# Refining a nanobody against the flagellar protein FliT

Target, FliT from Piscirickettsiaceae: MSNKAVKTYMSSIAKDQLILLSHSKNMLLLAQQHKFAELEVLQKQWQPLLEKMLNRYGEQLNIVRAVLLEDAQQMERVLLASQAELGQHFLQSVKANKSVRKYVEP

Starting binder, a 116-residue nanobody: QVQLQESGGGLVQPGGSLRLSCAASGDVSSFSFLGWYRQSPGKQRELVATILHNGSRLHVYSVKGRFTISRENAKNAWYLQMNSLKPEDTGVYYCHARRRGGADSWGQGTQVTVSS

Folding the sequences together gives this model.
């Protein structure tokens, strides 16, 4: 009982660490799944959340900072690969749609 | 390349207990992150518990006092002991690992259903 109570008080920072870890992982998962609309929602929330926690806890977040950085690095690689693929597919789609554009444009 | 296999899921009544196990096929001694996620239909995966590389254990607030993550280094395995289960704990539970410098590895998931 007392050990769990001590864990609970120490876990106030642990609660905030899990919020950061969960948010970061979900952004990476959404990027890997090409769910970019949902990713955009989480990305808008990310910067203020991260800044708030860094201001509140400072170096106490160092243990999770490395994991968050790894998530961000992996997300960047995924997004860059997706942009390259989407760019190629978009160009091919534009070329294929030239005949359709004849009927749509006056 | 690390492959993960969950076991221990199933149907249990409210108030019951389950112990989930994750066995890794590769070495995870140099992990940056080990953990358990769960997912209810139509929702994002929720981090339930994790072991950080310094050995610290974190549990999500909603399972405070009910779930405990543990690791058994000799068997290359980690566990989630789930006590006092509630219907809201129902979902697919995934074990997760990331070796240092590696990509995320996920198990295929094990169903946990808490229903009377």
């Amino acid at each position: 009982m007392s050990n769990k109570a001590v864990k609970t008080y120490m876990s106030s920072i642990a609660k905030d660490q899990l919020i950061l870890l969960s948010h970061s992982k979900n952004m990476l998962l959404l990027a890997q799944q090409h769910k970019f609309a949902e990713l955009e929602v989480l990305q808008k929330q990310w910067q203020p959340l991260l800044e708030k926690m860094l201001n509140r806890y400072g170096e106490q977040l160092n243990i999770v900072r490395a994991v968050l950085l790894e998530d961000a690095q992996q997300m960047e690689r995924v997004l860059l690969a997706s942009q390259a693929e989407l760019g190629q597919h978009f160009l091919q789609s534009v070329k294929a749609n030239k005949s359709v554009r004849k009927y749509v444009e006056p | 390349q690390v492959q993960l296999q969950e076991s221990g899921g199933g149907l249990v009544q409210p108030g019951g207990s389950l112990r989930l196990s994750c066995a890794a096929s590769g070495d995870v001694s140099s992990f940056s992150f080990l953990g358990w996620y769960r997912q209810s239909p139509g929702k994002q995966r929720e981090l339930v518990a994790t072991i950080l590389h310094n050995g610290s254990r974190l549990h999500v607030y909603s399972v405070k006092g009910r779930f405990t993550i543990s690791r058994e280094n000799a068997k290359n395995a980690w566990y989630l002991q789930m006590n006092s289960l509630k219907p809201e704990d129902t979902g697919v539970y995934y074990c997760h690992a990331r070796r240092r410098g590696g990509a995320d590895s996920w198990g295929q998931g094990t169903q946990v259903t808490v229903s009377s």

Residues are numbered sequentially along each chain, without an antibody numbering scheme.

The starting site lies on FliT's helices. Its nonpolar part includes target Ala14, Leu18, Leu21, Ile63 and Val67, covered by binder Phe33 in CDR1, Leu47 in the framework, and Leu52, His53, Asn54 and Leu58 in CDR2. Its charged part meets CDR3, where binder Arg98 forms salt bridges with target Glu70 and Asp71, and binder Asp104 pairs with target Lys25. Framework residues Tyr37, Arg45 and Trp106 rest against the target stretch from Lys25 to Leu29.

All structures and effects described here are computed predictions, assessed at the interface, and none is measured. Each step changes the best design so far.

## The nonpolar patch and the charged cluster

Step 1 changes serine 32 to glutamine, leucine 52 to tyrosine and arginine 98 to glutamine. The model suggests that affinity ends up far lower than before. Originally, binder Ser32 grazes target Val67 and Glu70, Leu52 rests on target Ile63, and Arg98 bridges two target acids. The variant cannot be placed reliably, so its contacts are unknown. Lost charge and added bulk are both plausible causes.

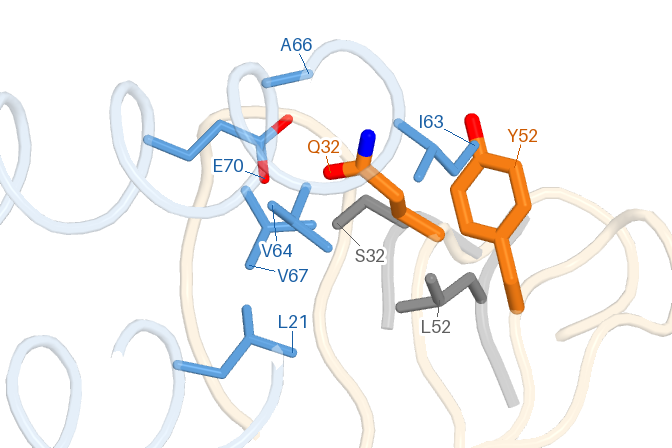
Leucine 52 to tyrosine and serine 32 to glutamine, overlaid on the earlier pose, with old side chains gray, new ones orange, and target residues including Ile63, Val67 and Glu70 blue. Here and below, any dashes link polar atoms that lie close in one sampled model; the text counts only contacts that most of the models share.

Step 2 changes threonine 50 to valine, histidine 53 to tyrosine and arginine 98 to isoleucine. Under these changes, predicted binding is worse, and no dependable pose emerges. Beforehand, binder Thr50 brushes target Leu18 and Leu21, and His53 lies against target Ile63. Isoleucine cannot reproduce arginine's salt bridges, although the three effects cannot be separated.

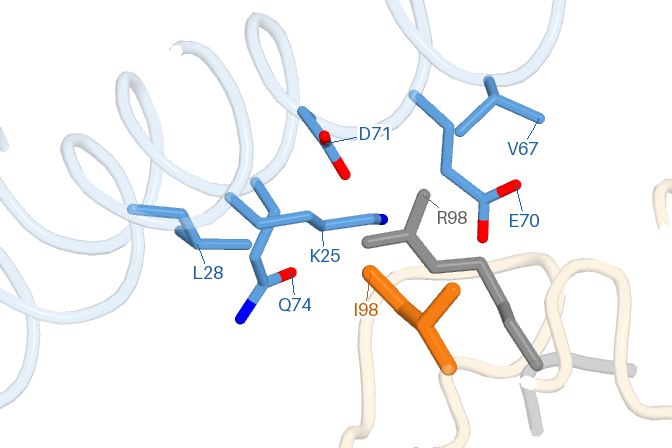
Arginine 98 to isoleucine, near target Lys25, Glu70 and Asp71.

Step 3 changes phenylalanine 33 to glycine. This binder is predicted to underperform the best design so far. The phenyl ring covers target Leu21 and Val67, whereas glycine has no side chain to offer. The new pose is uncertain, but the change probably leaves a gap over this nonpolar surface.

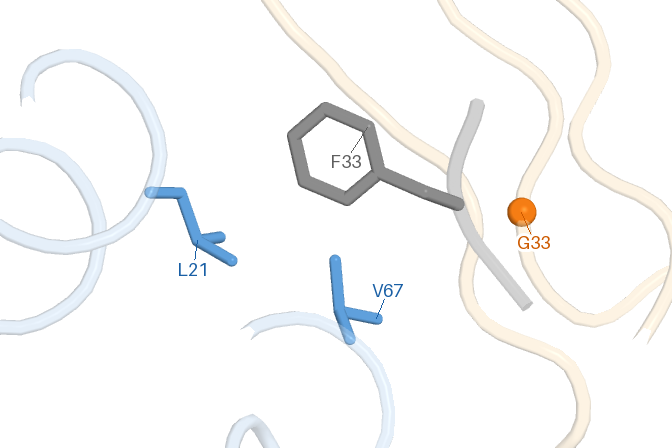
Phenylalanine 33 to glycine, beside target Leu21 and Val67.

Step 4 changes aspartate 104 to glycine. With this change, the modelled hold on the target loosens greatly. Binder Asp104 pairs with target Lys25 while lying near the like charge of target Asp71. Although the variant has no trustworthy pose, the result suggests that the attraction outweighs the repulsion. Glycine may also make the loop more mobile.

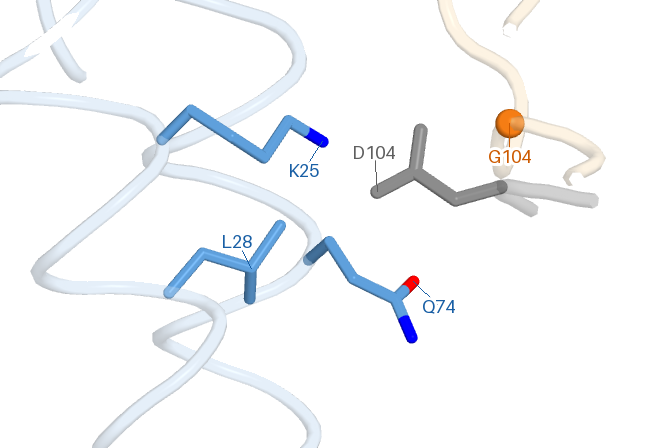
Aspartate 104 to glycine, with target Lys25, Leu28 and Gln74.

Step 5 changes alanine 103 to glycine. Here the change lowers predicted binding and leaves the pose unresolved. Binder Ala103 only skims target Gln74, so contacts explain little. One possibility is that a further glycine after binder Gly101 and Gly102 makes CDR3 too flexible.

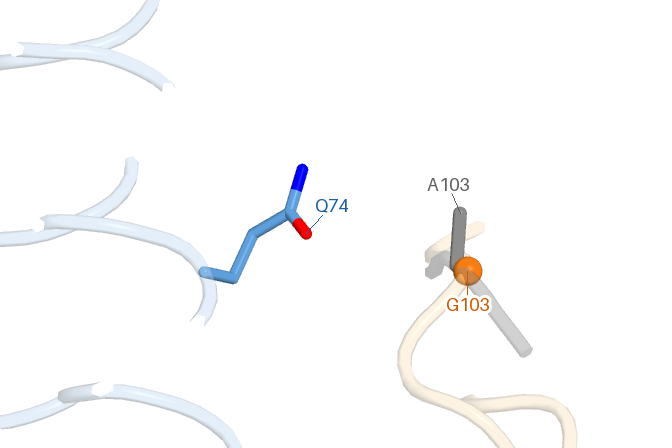
Alanine 103 to glycine, beside target Gln74.

Step 6 changes leucine 58 to phenylalanine. The model suggests that this leaves affinity much lower. Binder Leu58 fits against target Ala14 and Leu18. A rigid aromatic ring is also nonpolar but may be too large for that space, an inference that the variant's uncertain placement cannot confirm.

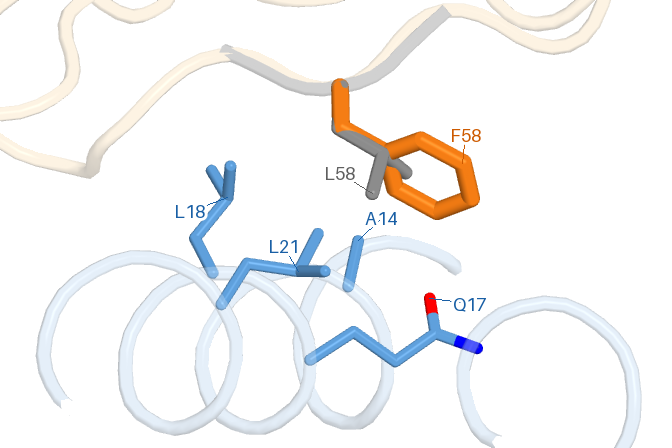
Leucine 58 to phenylalanine, overlaid on the earlier pose near target Ala14, Gln17 and Leu18.

Step 7 changes serine 32 to leucine. Under this change, computed binding is worse. Binder Ser32 makes only glancing contact with target Val67 and Glu70, and the variant has no well-defined pose. A larger, nonpolar side chain may crowd the loop or sit poorly beside the target's carboxylate.

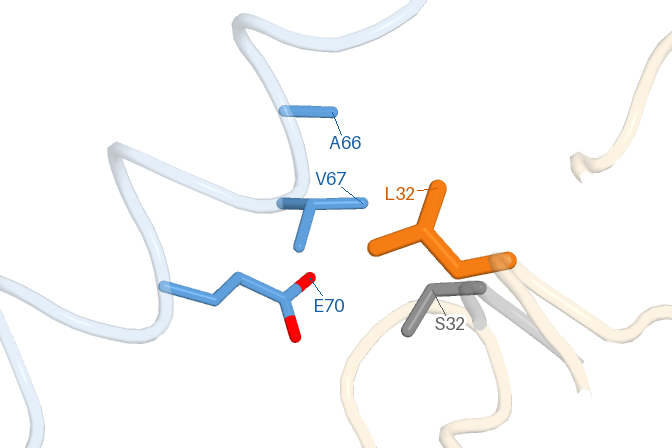
Serine 32 to leucine, near target Ala66, Val67 and Glu70.

## CDR2 and the surface around target Ile63

Step 8 changes leucine 52 to tyrosine alone. The variant is predicted to fall far short of the best design so far, still the starting binder. Leucine's contact with target Ile63 gives way to an uncertain arrangement, perhaps because the phenol ring does not fit. This change could therefore account for the loss in step 1, though its companions there need not be harmless.

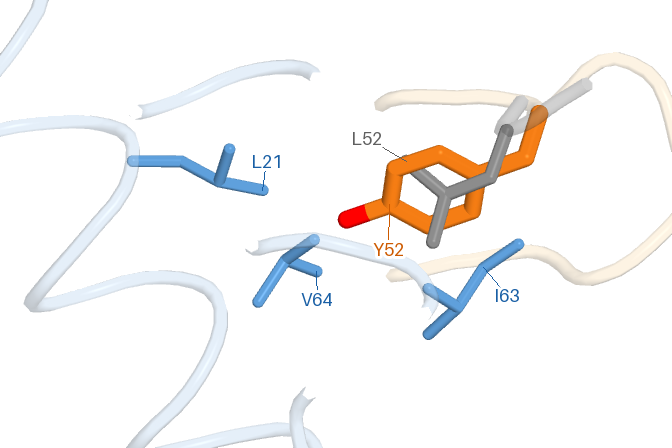
Leucine 52 to tyrosine, overlaid on the earlier pose near target Leu21, Ile63 and Val64.

Step 9 changes leucine 58 to glutamate. With it, the predicted hold tightens, and the change is carried forward. Position 58 gives up target Ala14 and Leu18, and the glutamate finds no consistent partner. Instead the pose shifts, bringing binder Tyr61 against target Ala14, Gln17 and Leu18, while binder Arg45 and Asn54 stop packing against target Leu29 and Ile63, respectively. The benefit seems indirect: a charged residue leaves the nonpolar patch and an aromatic one takes its place.

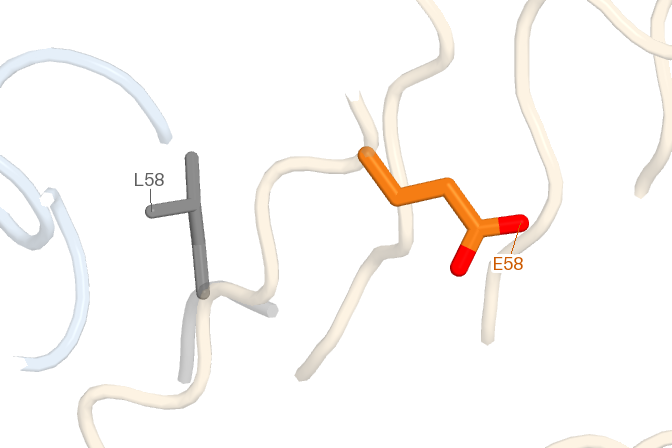
Leucine 58 to glutamate, with the old binder overlaid on the new pose and no target residue near enough to draw.

Step 10 changes leucine 52 to valine, asparagine 54 to glutamine and aspartate 104 to tyrosine. Here the changes sharply lower predicted binding, leaving no reliable pose. In the best design so far, binder Leu52 now meets target Val64, and Asn54 just reaches target Ile63. Tyrosine removes the salt bridge to target Lys25, echoing step 4, but the shorter valine could also lose packing.

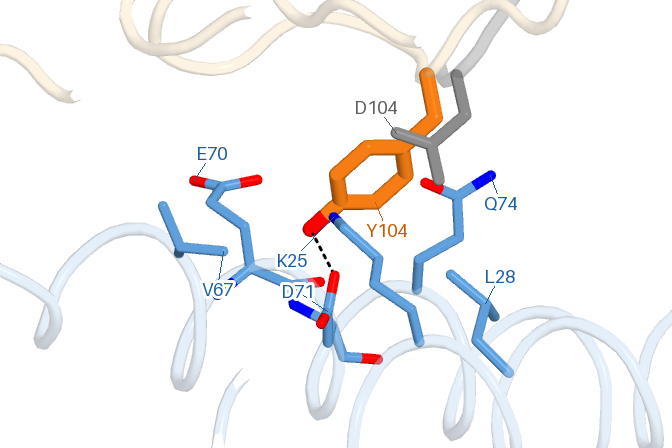
Aspartate 104 to tyrosine, near target Lys25, Asp71 and Gln74.

Step 11 changes histidine 59 to alanine. The model suggests that affinity is higher than before, and the change is kept. Both side chains contact target Ile63. Elsewhere, binder Arg45 regains target Leu29 and binder Asn54 regains target Ile63, so the smaller residue may let the surrounding interface settle closer.

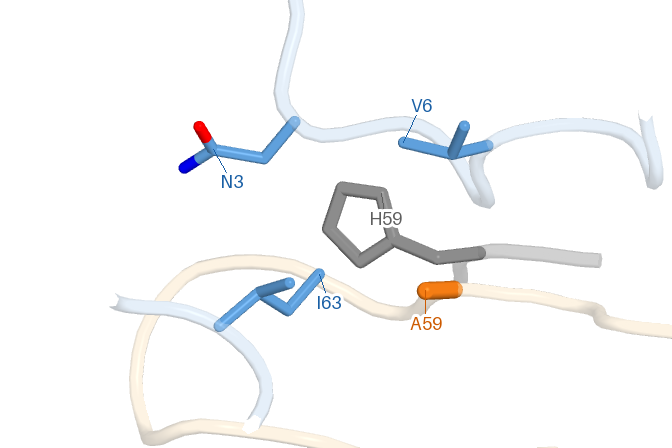
Histidine 59 to alanine, with target Asn3, Val6 and Ile63.

## The CDR loops and the target's N-terminal segment

Step 12 changes arginine 98 to valine. Under this change, predicted binding is far worse, and the binder's placement becomes doubtful. Arginine reaches target Glu70 and Asp71, which short, neutral valine cannot pair with. This isolated change suggests that arginine's reach and charge are worth more than any repulsion from nearby target Lys25.

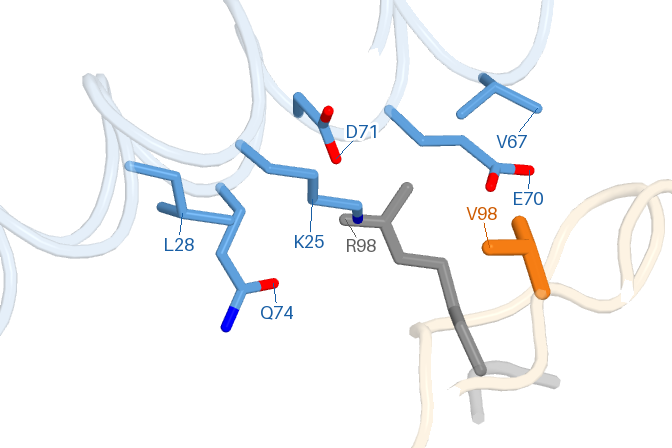
Arginine 98 to valine, near target Lys25, Glu70 and Asp71.

Step 13 changes leucine 52 to methionine, serine 56 to glycine and alanine 59 back to histidine. This binder is expected to outbind the best design so far, and all three changes are retained. Position 52 moves from target Ile63 to Val64, position 56 trades a faint contact with target Asn3 for one with Lys4, and position 59 stays on target Ile63. Binder Asn54 exchanges packing against Ile63 for a hydrogen bond to its backbone, and binder Val60 gains target Val6. Flexible methionine may ease this adjustment, but no single change can be credited.

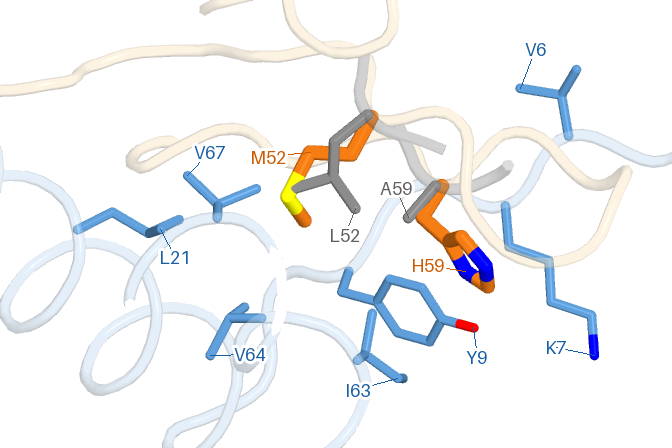
Leucine 52 to methionine and alanine 59 to histidine, near target Val6, Tyr9, Ile63 and Val64.

Step 14 changes histidine 53 to serine, glutamate 58 back to leucine and alanine 103 to proline. With these, the modelled hold is essentially unchanged, and they are not adopted. Position 53 loses target Lys4, while Leu58 packs against target Val6, which glutamate only grazes. Position 103 still brushes target Gln74. Binder Phe33 loses target Leu21, and binder Asn54 loses its hydrogen bond. Gains and losses may cancel, and glutamate does not appear indispensable in this setting.

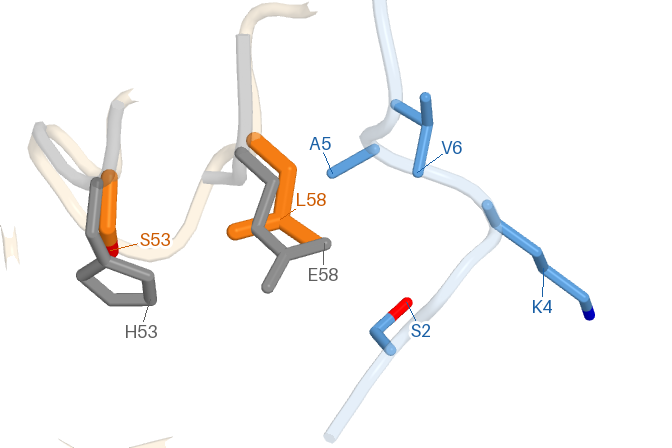
Glutamate 58 to leucine and histidine 53 to serine, beside target Ser2, Lys4, Ala5 and Val6.

Step 15 changes phenylalanine 33 to leucine, asparagine 54 to histidine and arginine 57 to methionine. Here the changes raise predicted binding and are carried forward. Binder Leu33 keeps target Val67 but releases Leu21, which binder Met52 now covers. Binder His54 packs against target Ile63 in place of the hydrogen bond. Where Arg57 skirts target Lys4, Met57 lies along target Ala5 and Lys7. Binder Val60 and Val63 lose packing with target Val6 and Leu18, respectively. Removing a positive charge near two lysines plausibly helps, though only the combination is tested.

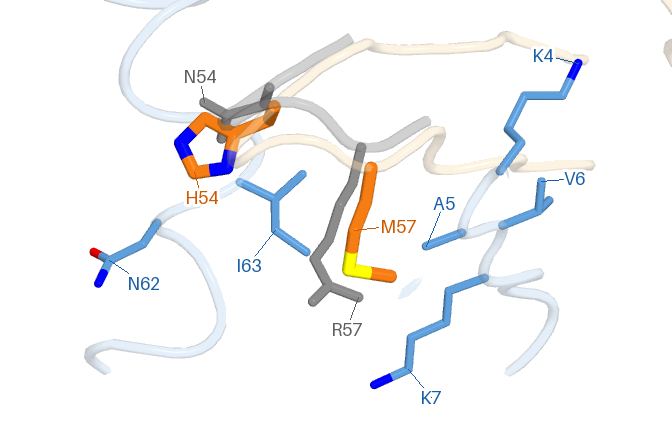
Arginine 57 to methionine and asparagine 54 to histidine, near target Lys4, Ala5, Lys7 and Ile63.

## The helical surface around target Lys25 and Leu21

Step 16 changes histidine 96 to tyrosine, arginine 98 to threonine and aspartate 104 to tryptophan. The model suggests that affinity falls far below its previous level, with no credible pose. Binder His96 has only marginal contact with target Lys25, but the other two residues supply the salt bridges to target Lys25, Glu70 and Asp71. Their removal is a likely cause, consistent with steps 4 and 12.

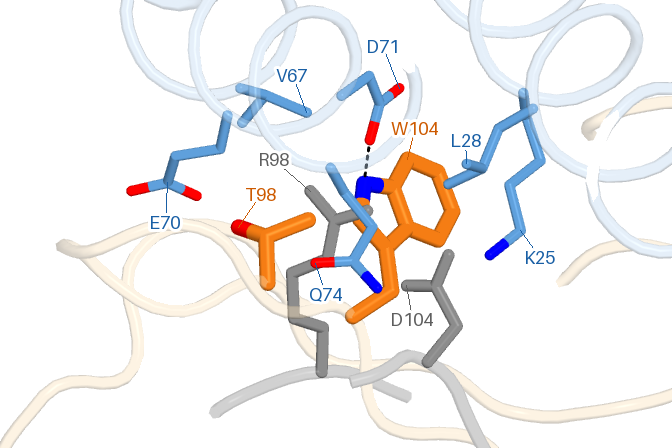
Aspartate 104 to tryptophan and arginine 98 to threonine, near target Lys25, Glu70 and Asp71.

Step 17 changes leucine 33 to methionine, histidine 59 to tyrosine and arginine 99 to lysine. The variant is predicted to trail the best design so far by a wide margin. Beforehand, binder Leu33 covers target Val67, Arg99 grazes target Glu70, and His59 packs against target Tyr9 and Ile63 while hydrogen bonding to Tyr9. A longer ring at 59 might disturb that fit, but with three changes and an unresolved pose, the cause remains open.

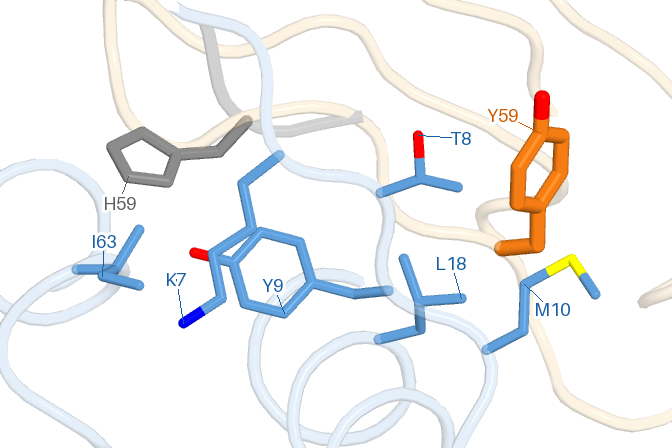
Histidine 59 to tyrosine, overlaid on the earlier pose near target Lys7, Tyr9 and Ile63.

Step 18 changes methionine 52 to asparagine. With this change, the predicted hold loosens markedly. Binder Met52 spans target Leu21 and Val64. The new contacts cannot be determined, but a short, polar amide probably fails to fill that space and finds no hydrogen-bond partner on those side chains.

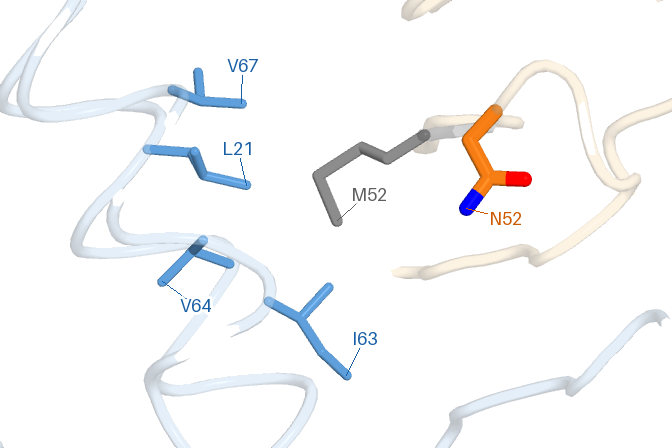
Methionine 52 to asparagine, overlaid on the earlier pose near target Leu21, Val64 and Val67.

## The whole interface

The best design overall comes from step 15 and is predicted to bind far better than the starting nanobody. It differs from the start by Leu33, Met52, His54, Gly56, Met57 and Glu58.

Final binder: QVQLQESGGGLVQPGGSLRLSCAASGDVSSFSLLGWYRQSPGKQRELVATIMHHGGMEHVYSVKGRFTISRENAKNAWYLQMNSLKPEDTGVYYCHARRRGGADSWGQGTQVTVSS

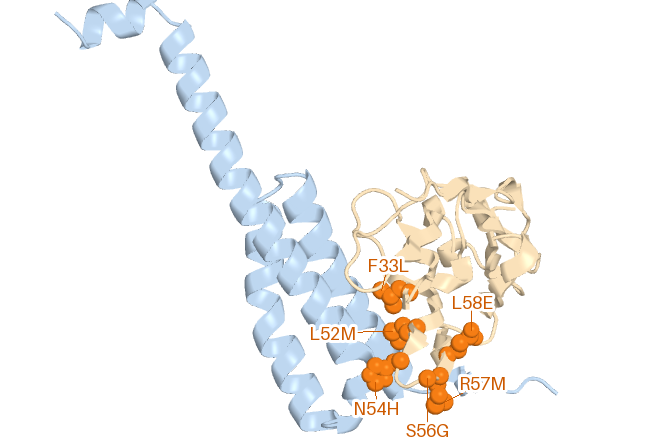
The final complex, with the target pale blue, the binder pale orange and side chains that differ from the start as orange spheres.

The predictions favor complementary charges in CDR3: Arg98 for target Glu70 and Asp71, and Asp104 for target Lys25. Every variant that replaces either is predicted to bind less well. Binder Tyr37, Arg45, Leu47 and Trp106 add contacts along the helix bearing Lys25, although no step tests them.

Over target Leu21, Ile63, Val64 and Val67, the predictions favor well-fitted nonpolar side chains: methionine or leucine at binder position 52, and leucine or phenylalanine at 33. Binder His54 and His59 cover target Ile63, with alanine also serving at 59 in an earlier design.

They also favor a pose in which binder Tyr61 covers target Ala14, Gln17 and Leu18. In the final model, binder Glu58, Val60 and Ser62 form backbone hydrogen bonds along target Ala5, Lys7 and Tyr9, as neighboring strands do. Neutral Met57 and acidic Glu58 suit this lysine-bearing segment, the latter forming a salt bridge with target Lys4.

The changes to avoid, by these predictions, are loss of the charge at binder position 98 or 104, tyrosine or asparagine at 52, and, at least in the starting pose, glycine at 33 or 103, leucine at 32 and phenylalanine at 58.